The target is head completion nuclease.

Target sequence: MTLPLPSNGKKFKQGIFKPKNLKKYVGQQPIRYLSAWELKFFRWADENPNVVEWASESVIIPYVSPLDHKVHRYYTDGVVAVREGDGVIRKYIIEIKPSAQTVLPVKGKKRMSTMVYETARYAQNQAKWEAARKYAAKHGYEFIILTEKELGV

Starting minibinder sequence: MSEELKRLREEQLKSFKEFMDLVKRFAERYDEGIGEEAERKADELLRRSREVAMESASPFAIFVKIFKELVKRFREEYKKERRQ

A model of the two together, with the target as the first chain:
């Protein structure tokens, strides 16, 4: 079953995030979250004393989609600069994704045509993320994916 | 863009479409010969990608590796079921 937009709130949680520590935020305002997972990340970044800077949707990465051979834009979920235990500030580009979508789809009882479709979506994500890793390395970032495991959801 | 670069990109796209056609045919109806050809085509595309571009992160190479793995897993599952 597909929830409509706007939903009655069951599958989408969205709104405007108002930081307690606005000085750390270096992105665009208003700060809009489109999921409960984004909201949880924003709260972590805002409230964590070791996070020195963060932004939502501030890095746009071009990549070539293998499906149509065209340049597409990948809007990452966020960036964060964190003071770590060795005293070094490290910068991260953030993608938020369910862990099931970070591995090859499991066939189970699915038709092979469904598997091809889901595998194409997975492959497109892998291409986006490879472009993101290259971008991150070039600009002094590390690209990381936060799943339900890291977010505690 | 240079004429040679344009030609290489067109050749790569054409070869990729041929590979994906094999994958789609294999997905519609299991055929061991088509499955074997799909994997062989994937190996050839990956080999040529390493020889020409030296760029391991080519979007086509990523896609080809992933779909080769899908075909390989389906062939393995099919053969395992028949051995039962």
């Amino acid at each position: 079953m597909t929830l409509p937009l706007p939903s009655n709130g069951k599958k989408f949680k969205q709104g405007i995030f108002k930081p307690k520590n606005l000085k750390k935020y270096v992105g665009q305002q208003p700060i809009r979250y489109l999921s409960a997972w984004e909201l949880k990340f924003f709260r972590w970044a805002d409230e964590n004393p070791n996070v020195v800077e963060w932004a939502s949707e501030s890095v746009i990465i071009p990549y070539v989609s293998p499906l149509d051979h065209k340049v597409h834009r990948y809007y990452t979920d966020g960036v964060v600069a964190v003071r770590e235990g060795d005293g070094v500030i490290r910068k991260y580009i953030i993608e938020i994704k369910p862990s099931a979508q970070t591995v090859l789809p499991v066939k189970g009882k699915k038709r092979m045509s469904t598997m091809v479709y889901e595998t194409a979506r997975y492959a497109q994500n892998q291409a986006k993320w490879e472009a993101a890793r290259k971008y991150a390395a070039k600009h002094g970032y590390e690209f990381i994916i936060l799943t339900e495991k890291e977010l505690g959801v | 863009m240079s004429e040679e670069l344009k030609r290489l990109r067109e050749e790569q796209l054409k070869s990729f479409k041929e590979f994906m056609d094999l994958v789609k045919r294999f997905a519609e109806r299991y055929d061991e010969g088509i499955g074997e050809e799909a994997e062989r085509k994937a190996d050839e595309l990956l080999r040529r990608s390493r020889e020409v571009a030296m760029e391991s992160a080519s979007p086509f190479a990523i896609f080809v590796k992933i779909f080769k793995e899908l075909v390989k897993r389906f062939r393995e599952e099919y053969k395992k079921e028949r051995r039962q």

All structures and binding effects described here came from computation, and only experiments could confirm them.

The first mutant, F63Q, had weaker predicted binding than the starting design. F63, on the binder's third helix, had rested against the target's P66 and A123, whereas glutamine reached only P66. Proline and alanine offer nonpolar surfaces, which probably suited a broad aromatic ring better than a polar amide. The starting design remained the current lead.

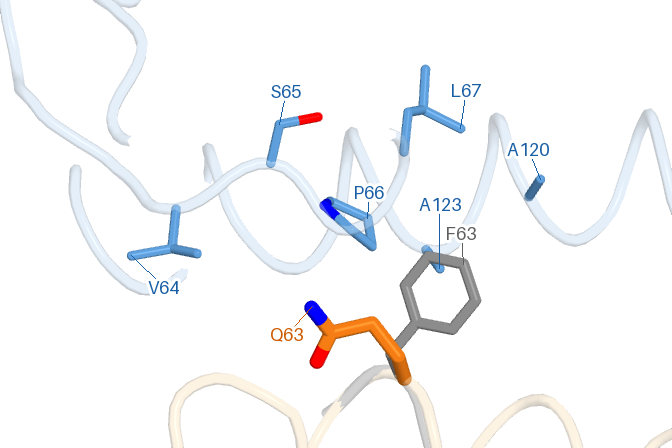
F63Q beside the target's P66, L67 and A123, with the old side chain in gray, the new one in orange and target residues in blue. Only one of the repeated predictions is pictured each time, with dashes for its possible hydrogen bonds; the description keeps to bonds found in a majority of the models.

Combining A27Q, E55I and F74Y made predicted binding much weaker. A27, on the binder's first helix, and F74, on its third, had both touched the target's M112, with F74 also reaching K107. The loop residue E55 had only grazed the target's K134. The mutant could not be placed reliably on the target, so its contacts were unknown and no single substitution could be blamed.

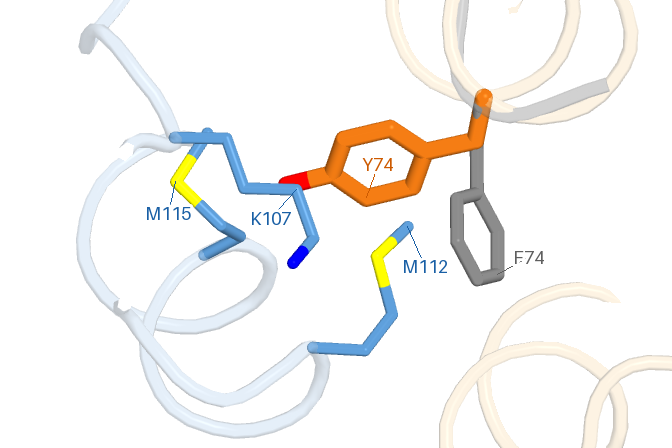
F74Y near the target's K107, M112 and M115, with the mutant laid onto the earlier design's pose.

With E55V alone, predicted binding was weaker, and the binder's position was again uncertain. Valine removed a negative charge near the target's K134, so some electrostatic attraction may have been lost. The original contact was so slight, however, that it offered little explanation.

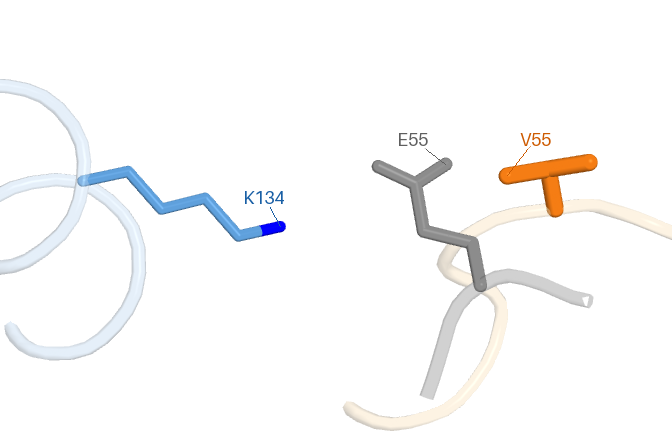
E55V and the target's K134.

R9V, on the binder's first helix, weakened predicted binding sharply. The arginine had only brushed the target's H69, yet the mutant had no dependable placement. Valine branches close to the backbone and favors helices less than arginine does, which might have mattered, but the contacts did not account for so large a loss.

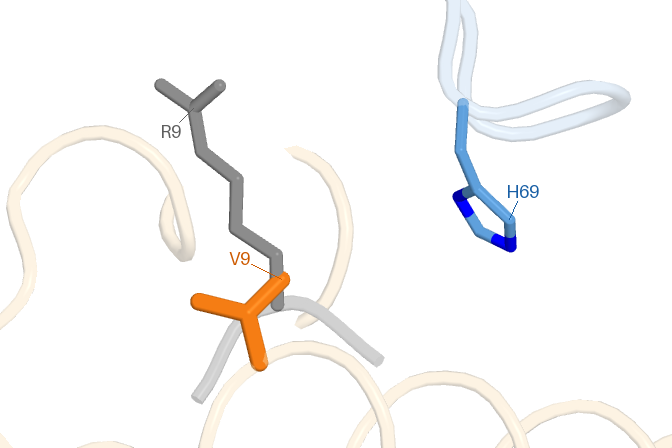
R9V and the target's H69.

Predicted binding was also much weaker with A27K. The binder's small alanine had sat against the target's M112, and with lysine there, no trustworthy complex emerged. One possibility was that a positive charge was unwelcome beside this stretch of the target, which carries several lysines and an arginine.

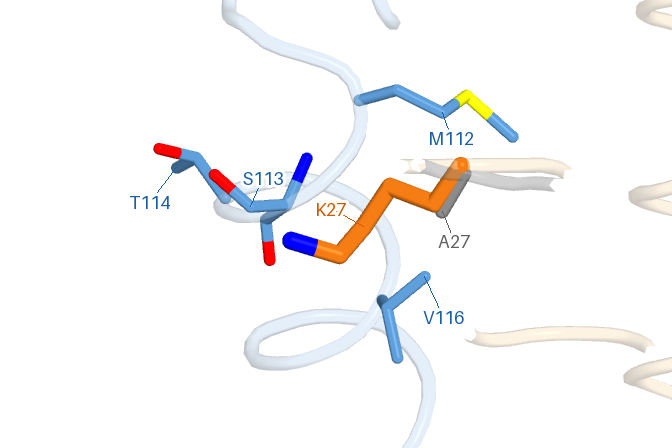
A27K near the target's M112, S113 and V116, with the mutant laid onto the earlier design's pose.

The next mutant carried L13M, F16R and I62M, and its predicted binding fell far below that of the current lead. On the binder's first helix, L13 had met the target's H69 and F16 its P66. On the third, I62 had lain along the target's Q126, A127 and E130. Trading an aromatic ring for a charge beside proline was the most drastic chemical change, but with three substitutions and no reliable placement, the cause stayed unresolved.

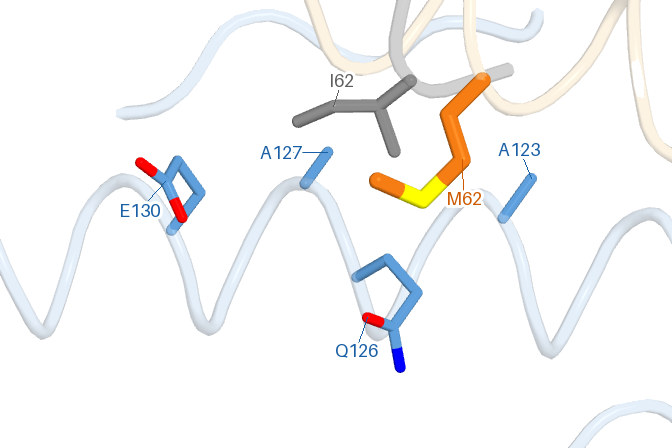
I62M beside the target's Q126, A127 and E130.

F67L gave stronger predicted binding. The phenylalanine, on the binder's third helix, had covered the target's V116, T119 and A120. Leucine kept V116 and T119, and the whole binder shifted. Its F26 now reached the target's M112, its P59 reached A127 and its F63 reached T119, while P59 left V64 and I62 left Q126 and E130. A smaller side chain that was still hydrophobic may have let the helices settle together more favorably. This mutant became the current lead.

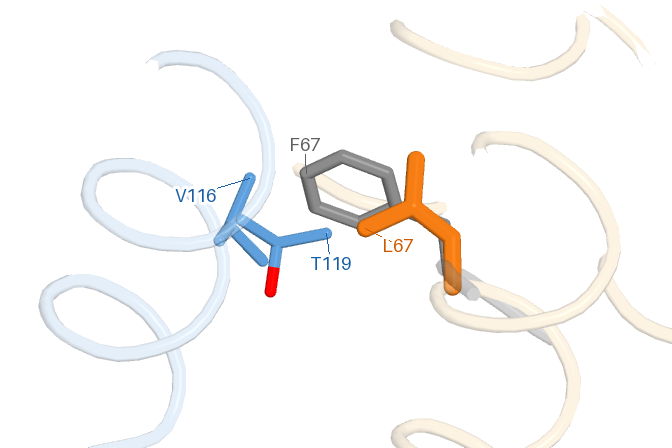
F67L against the target's V116 and T119, with the old binder laid onto the new pose.

Adding A27E, I66S and F74R together strengthened predicted binding further. The binder's E27 kept alanine's contact with the target's M112, and also touched S113 and hydrogen-bonded to its backbone. The other two positions gave up contact. I66 had lain against the target's L104, T119 and Y122, while serine merely skimmed L104 and T119. F74 had met the target's K107, R111 and M112, while arginine found no lasting partner.

Elsewhere, the binder's E55 came against the target's V64, its S56 hydrogen-bonded to the V64 backbone, and its P59 gained Q126. Its V71 lost the target's M112, and its E77 lost a salt bridge to K107. An acid near the start of a target helix is chemically attractive, and would fit the earlier result with lysine at position 27, but the gain could be credited only to the trio. All three were carried forward in the current lead.

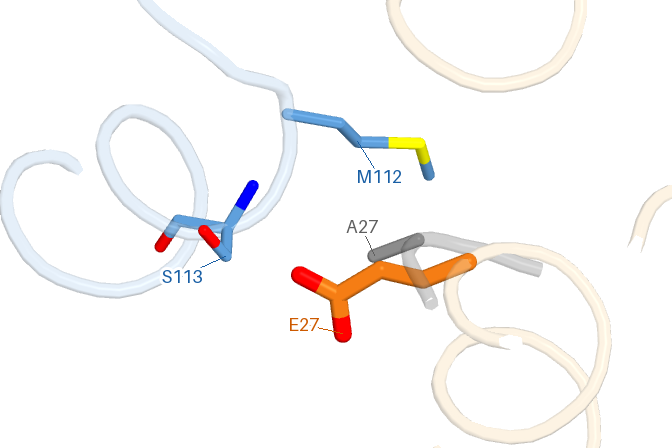
A27E beside the target's M112 and S113.

Predicted binding weakened with F60N, on the binder's third helix. Asparagine kept the phenylalanine's contacts with the target's P66 and H69, and added hydrogen bonds to H69 and the P66 backbone. The binder's S56 still touched the target's V64 but traded its backbone hydrogen bond there for one to H69. Meanwhile, the binder's P59 and I62 lost the target's Q126 and Y122, respectively. Polar groups must shed water to pair up, so the new bonds may not have repaid the loss of the ring and the neighboring contacts.

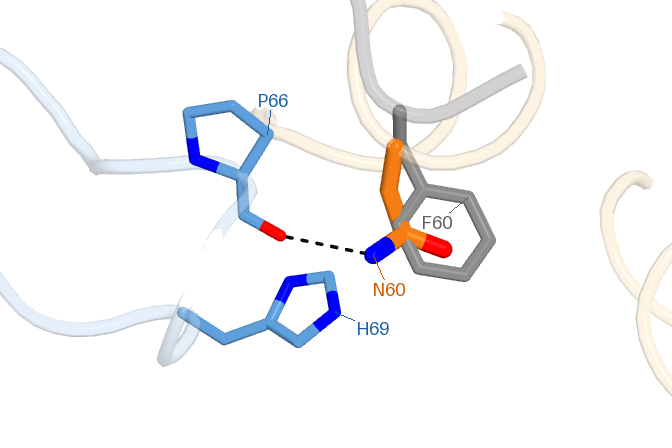
F60N beside the target's P66 and H69.

The P59V mutant had weaker predicted binding too. Near the start of the binder's third helix, proline had touched the target's P66, Q126, A127 and E130. Valine retained P66 and Q126 and picked up A123, but lost A127 and E130, and the binder's I62 came away from the target's Y122. Proline is well suited to the first turn of a helix, and its rigid ring probably helped hold this end in place.

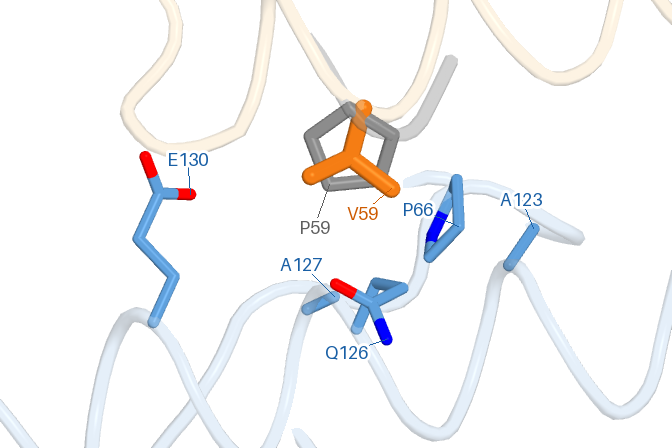
P59V among the target's P66, A123, Q126, A127 and E130.

Introducing I62E one turn along the same helix led to weaker predicted binding. Isoleucine had leaned on the target's Y122, while glutamate made no persistent contact, and the binder's L70 also lost the target's K107. A carboxylate tends to prefer water to an aromatic face, which may explain why it did not take over the isoleucine's role.

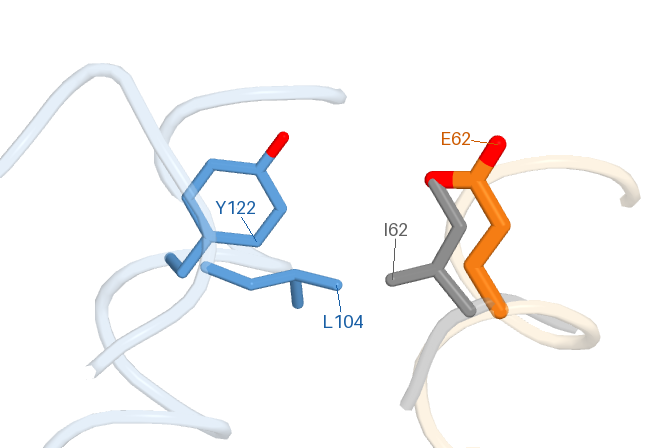
I62E near the target's L104 and Y122.

F63V caused a large drop in predicted binding. In the current lead, the binder's F63 bridged the target's loop residue L67 and its helical residues T119, A120 and A123. With valine, the complex could not be modelled with any certainty. Being hydrophobic was apparently not enough here, and valine was probably too short to span the site.

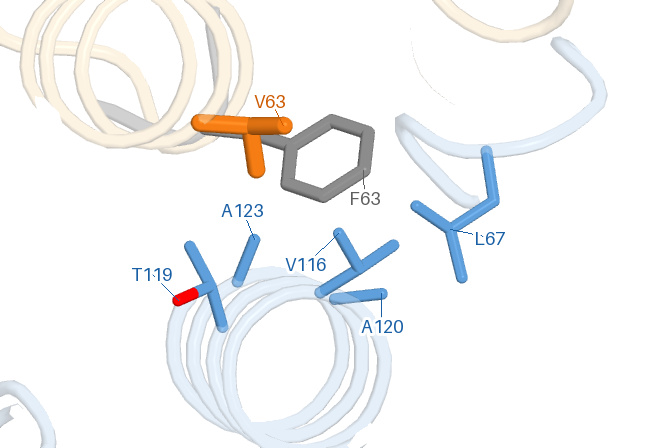
F63V among the target's L67, T119, A120 and A123.

A mutant combining L13I, P59S and the reversion L67F showed much weaker predicted binding. The binder's I13 touched the target's H69, as leucine had. Its S59 kept the target's P66 and A127 and hydrogen-bonded to the A127 backbone, but lost Q126 and E130. Its F67 spread over the target's M115, V116 and T119, where leucine had by then touched only V116. Removing the proline and restoring the phenylalanine both ran against earlier single-substitution results, making them plausible causes, though this mutant could not separate them.

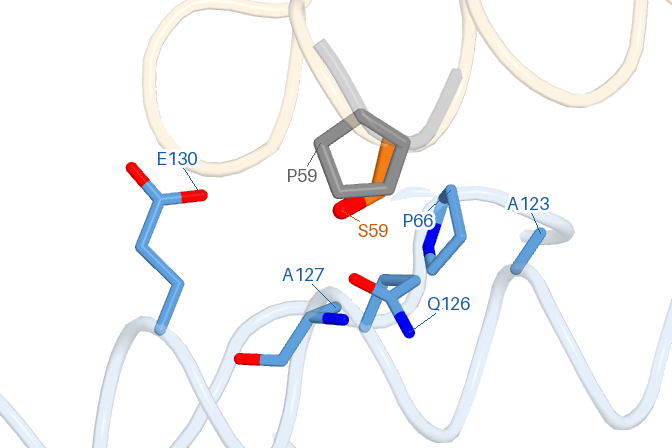
P59S among the target's P66, Q126, A127 and E130.

Predicted binding was far weaker for F63A. Alanine lost the target's L67 and A120 and only grazed T119 and A123. The binder's first helix made new contacts, M20 with the target's V116 and V23 with both M112 and V116. However, the binder's E27, E55 and P59 lost their respective contacts with the target's S113, V64 and P66. Removing the ring seemed to leave a gap that the rearrangement could not make up for.

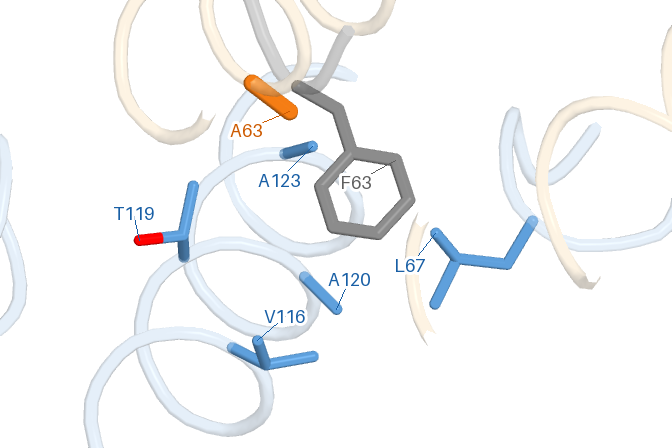
F63A among the target's L67, T119, A120 and A123.

M54H, in the loop before the binder's third helix, greatly weakened predicted binding. Methionine had lain against the target's H69, but histidine held no stable contact. The neighboring E55 and S56 both lost their hold on the target's V64, and the binder's I62 lost Y122. The flexible, nonpolar methionine may have anchored the loop so that its neighbors could reach the target's strand.

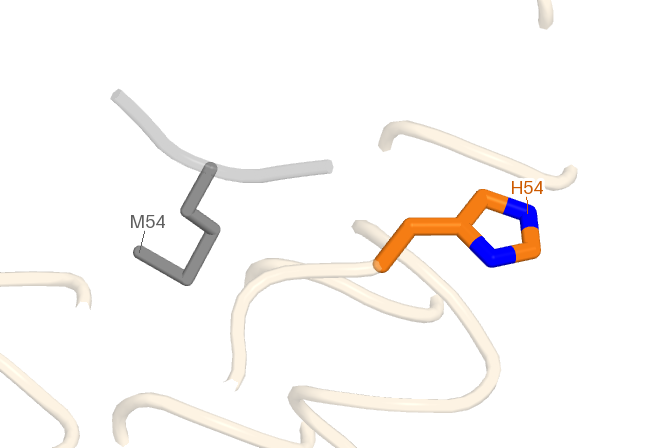
M54H, with the old binder laid onto the new pose and no target residue close enough to be drawn.

On its own, L13I produced stronger predicted binding. Both leucine and isoleucine touched the target's H69, so the contacts did not explain the gain, although the different branching may have fitted better. The result also suggested that this substitution had not been the problem in the earlier mutant with P59S and L67F. It was kept in the current lead.

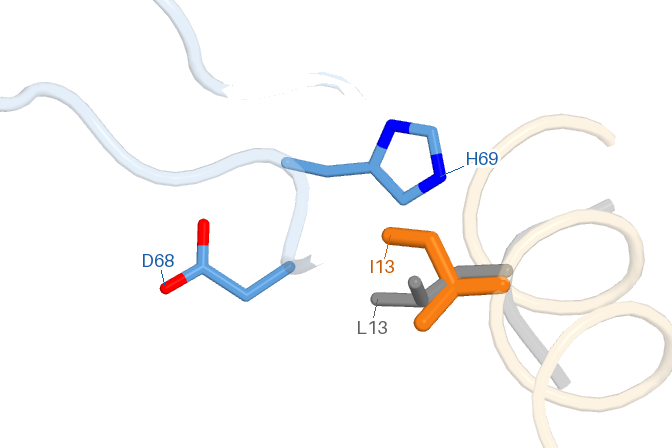
L13I beside the target's D68 and H69.

When F63Q was tried in this new background, predicted binding was weaker. Glutamine retained the target's A123 but lost the ring's contacts with L67, T119 and A120. The penalty was smaller than those seen with valine or alanine, perhaps because the longer side chain filled more of the space despite its polarity.

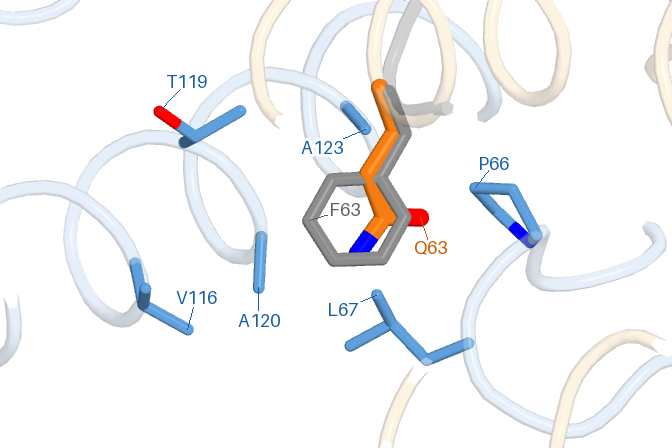
F63Q in the L13I background, among the target's L67, T119, A120 and A123.

Together, M54G, F63Q and R74F gave much weaker predicted binding. The binder's G54 lost the target's H69, and its E55 and S56 came away from V64, just as with histidine at position 54. Its Q63 again reached only the target's A123. The restored F74 regained the target's K107 and M112, without rescuing the mutant. Since F63Q alone had cost less, the released loop plausibly added to the damage, though M54G and R74F were not separated.

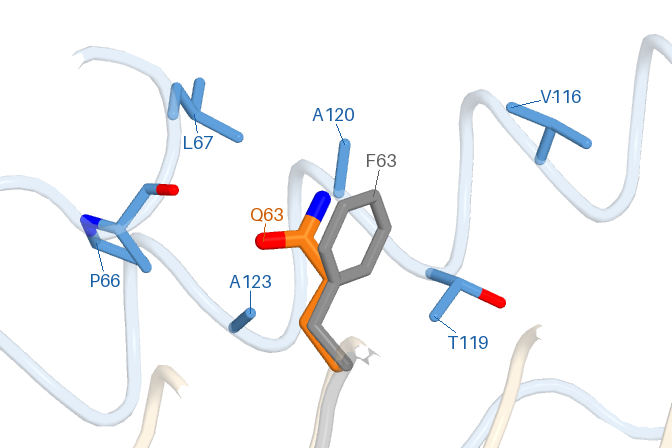
F63Q, from the mutant also carrying M54G and R74F, near the target's L67, T119, A120 and A123.

With K65R, S66I and R74F, all on the binder's third helix, predicted binding was far weaker. Neither lysine nor arginine at position 65 engaged the target consistently. The binder's I66 sat against the target's L104 and T119, which serine had hardly touched, and its F74 returned to K107 and M112. Its I62, however, lost the target's Y122. The added hydrophobic contacts did not explain the decline, and no one substitution could be held responsible.

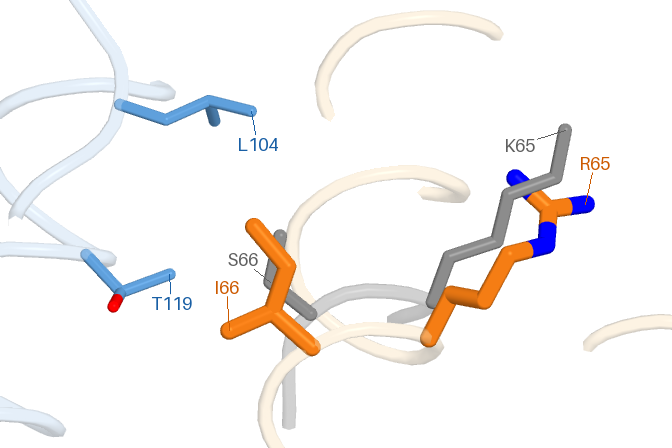
S66I and K65R, with the target's L104 and T119.

The best design overall was the lead obtained with L13I, which differed from the start by L13I, A27E, I66S, F67L and F74R. Its predicted binding was much stronger than the starting design's, and its interface was modelled with confidence.

Final sequence: MSEELKRLREEQIKSFKEFMDLVKRFEERYDEGIGEEAERKADELLRRSREVAMESASPFAIFVKSLKELVKRRREEYKKERRQ

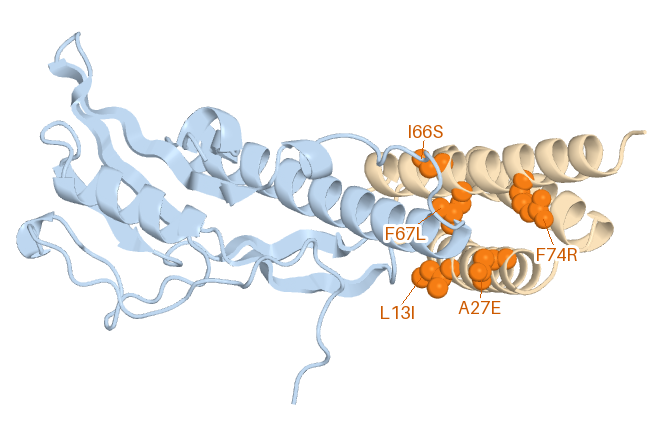
The whole final complex, with the target in pale blue, the binder in pale orange and the side chains that differ from the start as orange spheres.

The predictions favored a nonpolar core on the binder's third helix. It needed a large aromatic ring at 63 to span the target's L67, T119, A120 and A123, and did better with leucine than phenylalanine at 67, against V116 and T119. Around that core, the favored binder residues were proline at 59 against the target's P66, Q126 and A127, phenylalanine at 60 against H69, and hydrophobic isoleucine at 62 against Y122.

The target's H69 was also best met by the binder's I13 and M54, with M54 apparently helping E55 and S56 stay on the target's V64. The binder's F16, F26 and L70 completed the interface at the target's L67, M112 and K107/M115, respectively. Glutamate at binder position 27, against the target's M112 and S113, was favored in combination with serine at 66 and arginine at 74.

The predictions argued against small or polar residues at binder position 63, asparagine at 60, an acid at 62, lysine at 27, and replacing P59 or M54. They also disfavored valine at 9 and 55, even though the original residues there scarcely touched the target in the starting design. Extra hydrogen bonds or hydrophobic contacts did not by themselves ensure stronger predicted binding, especially when neighboring contacts were lost.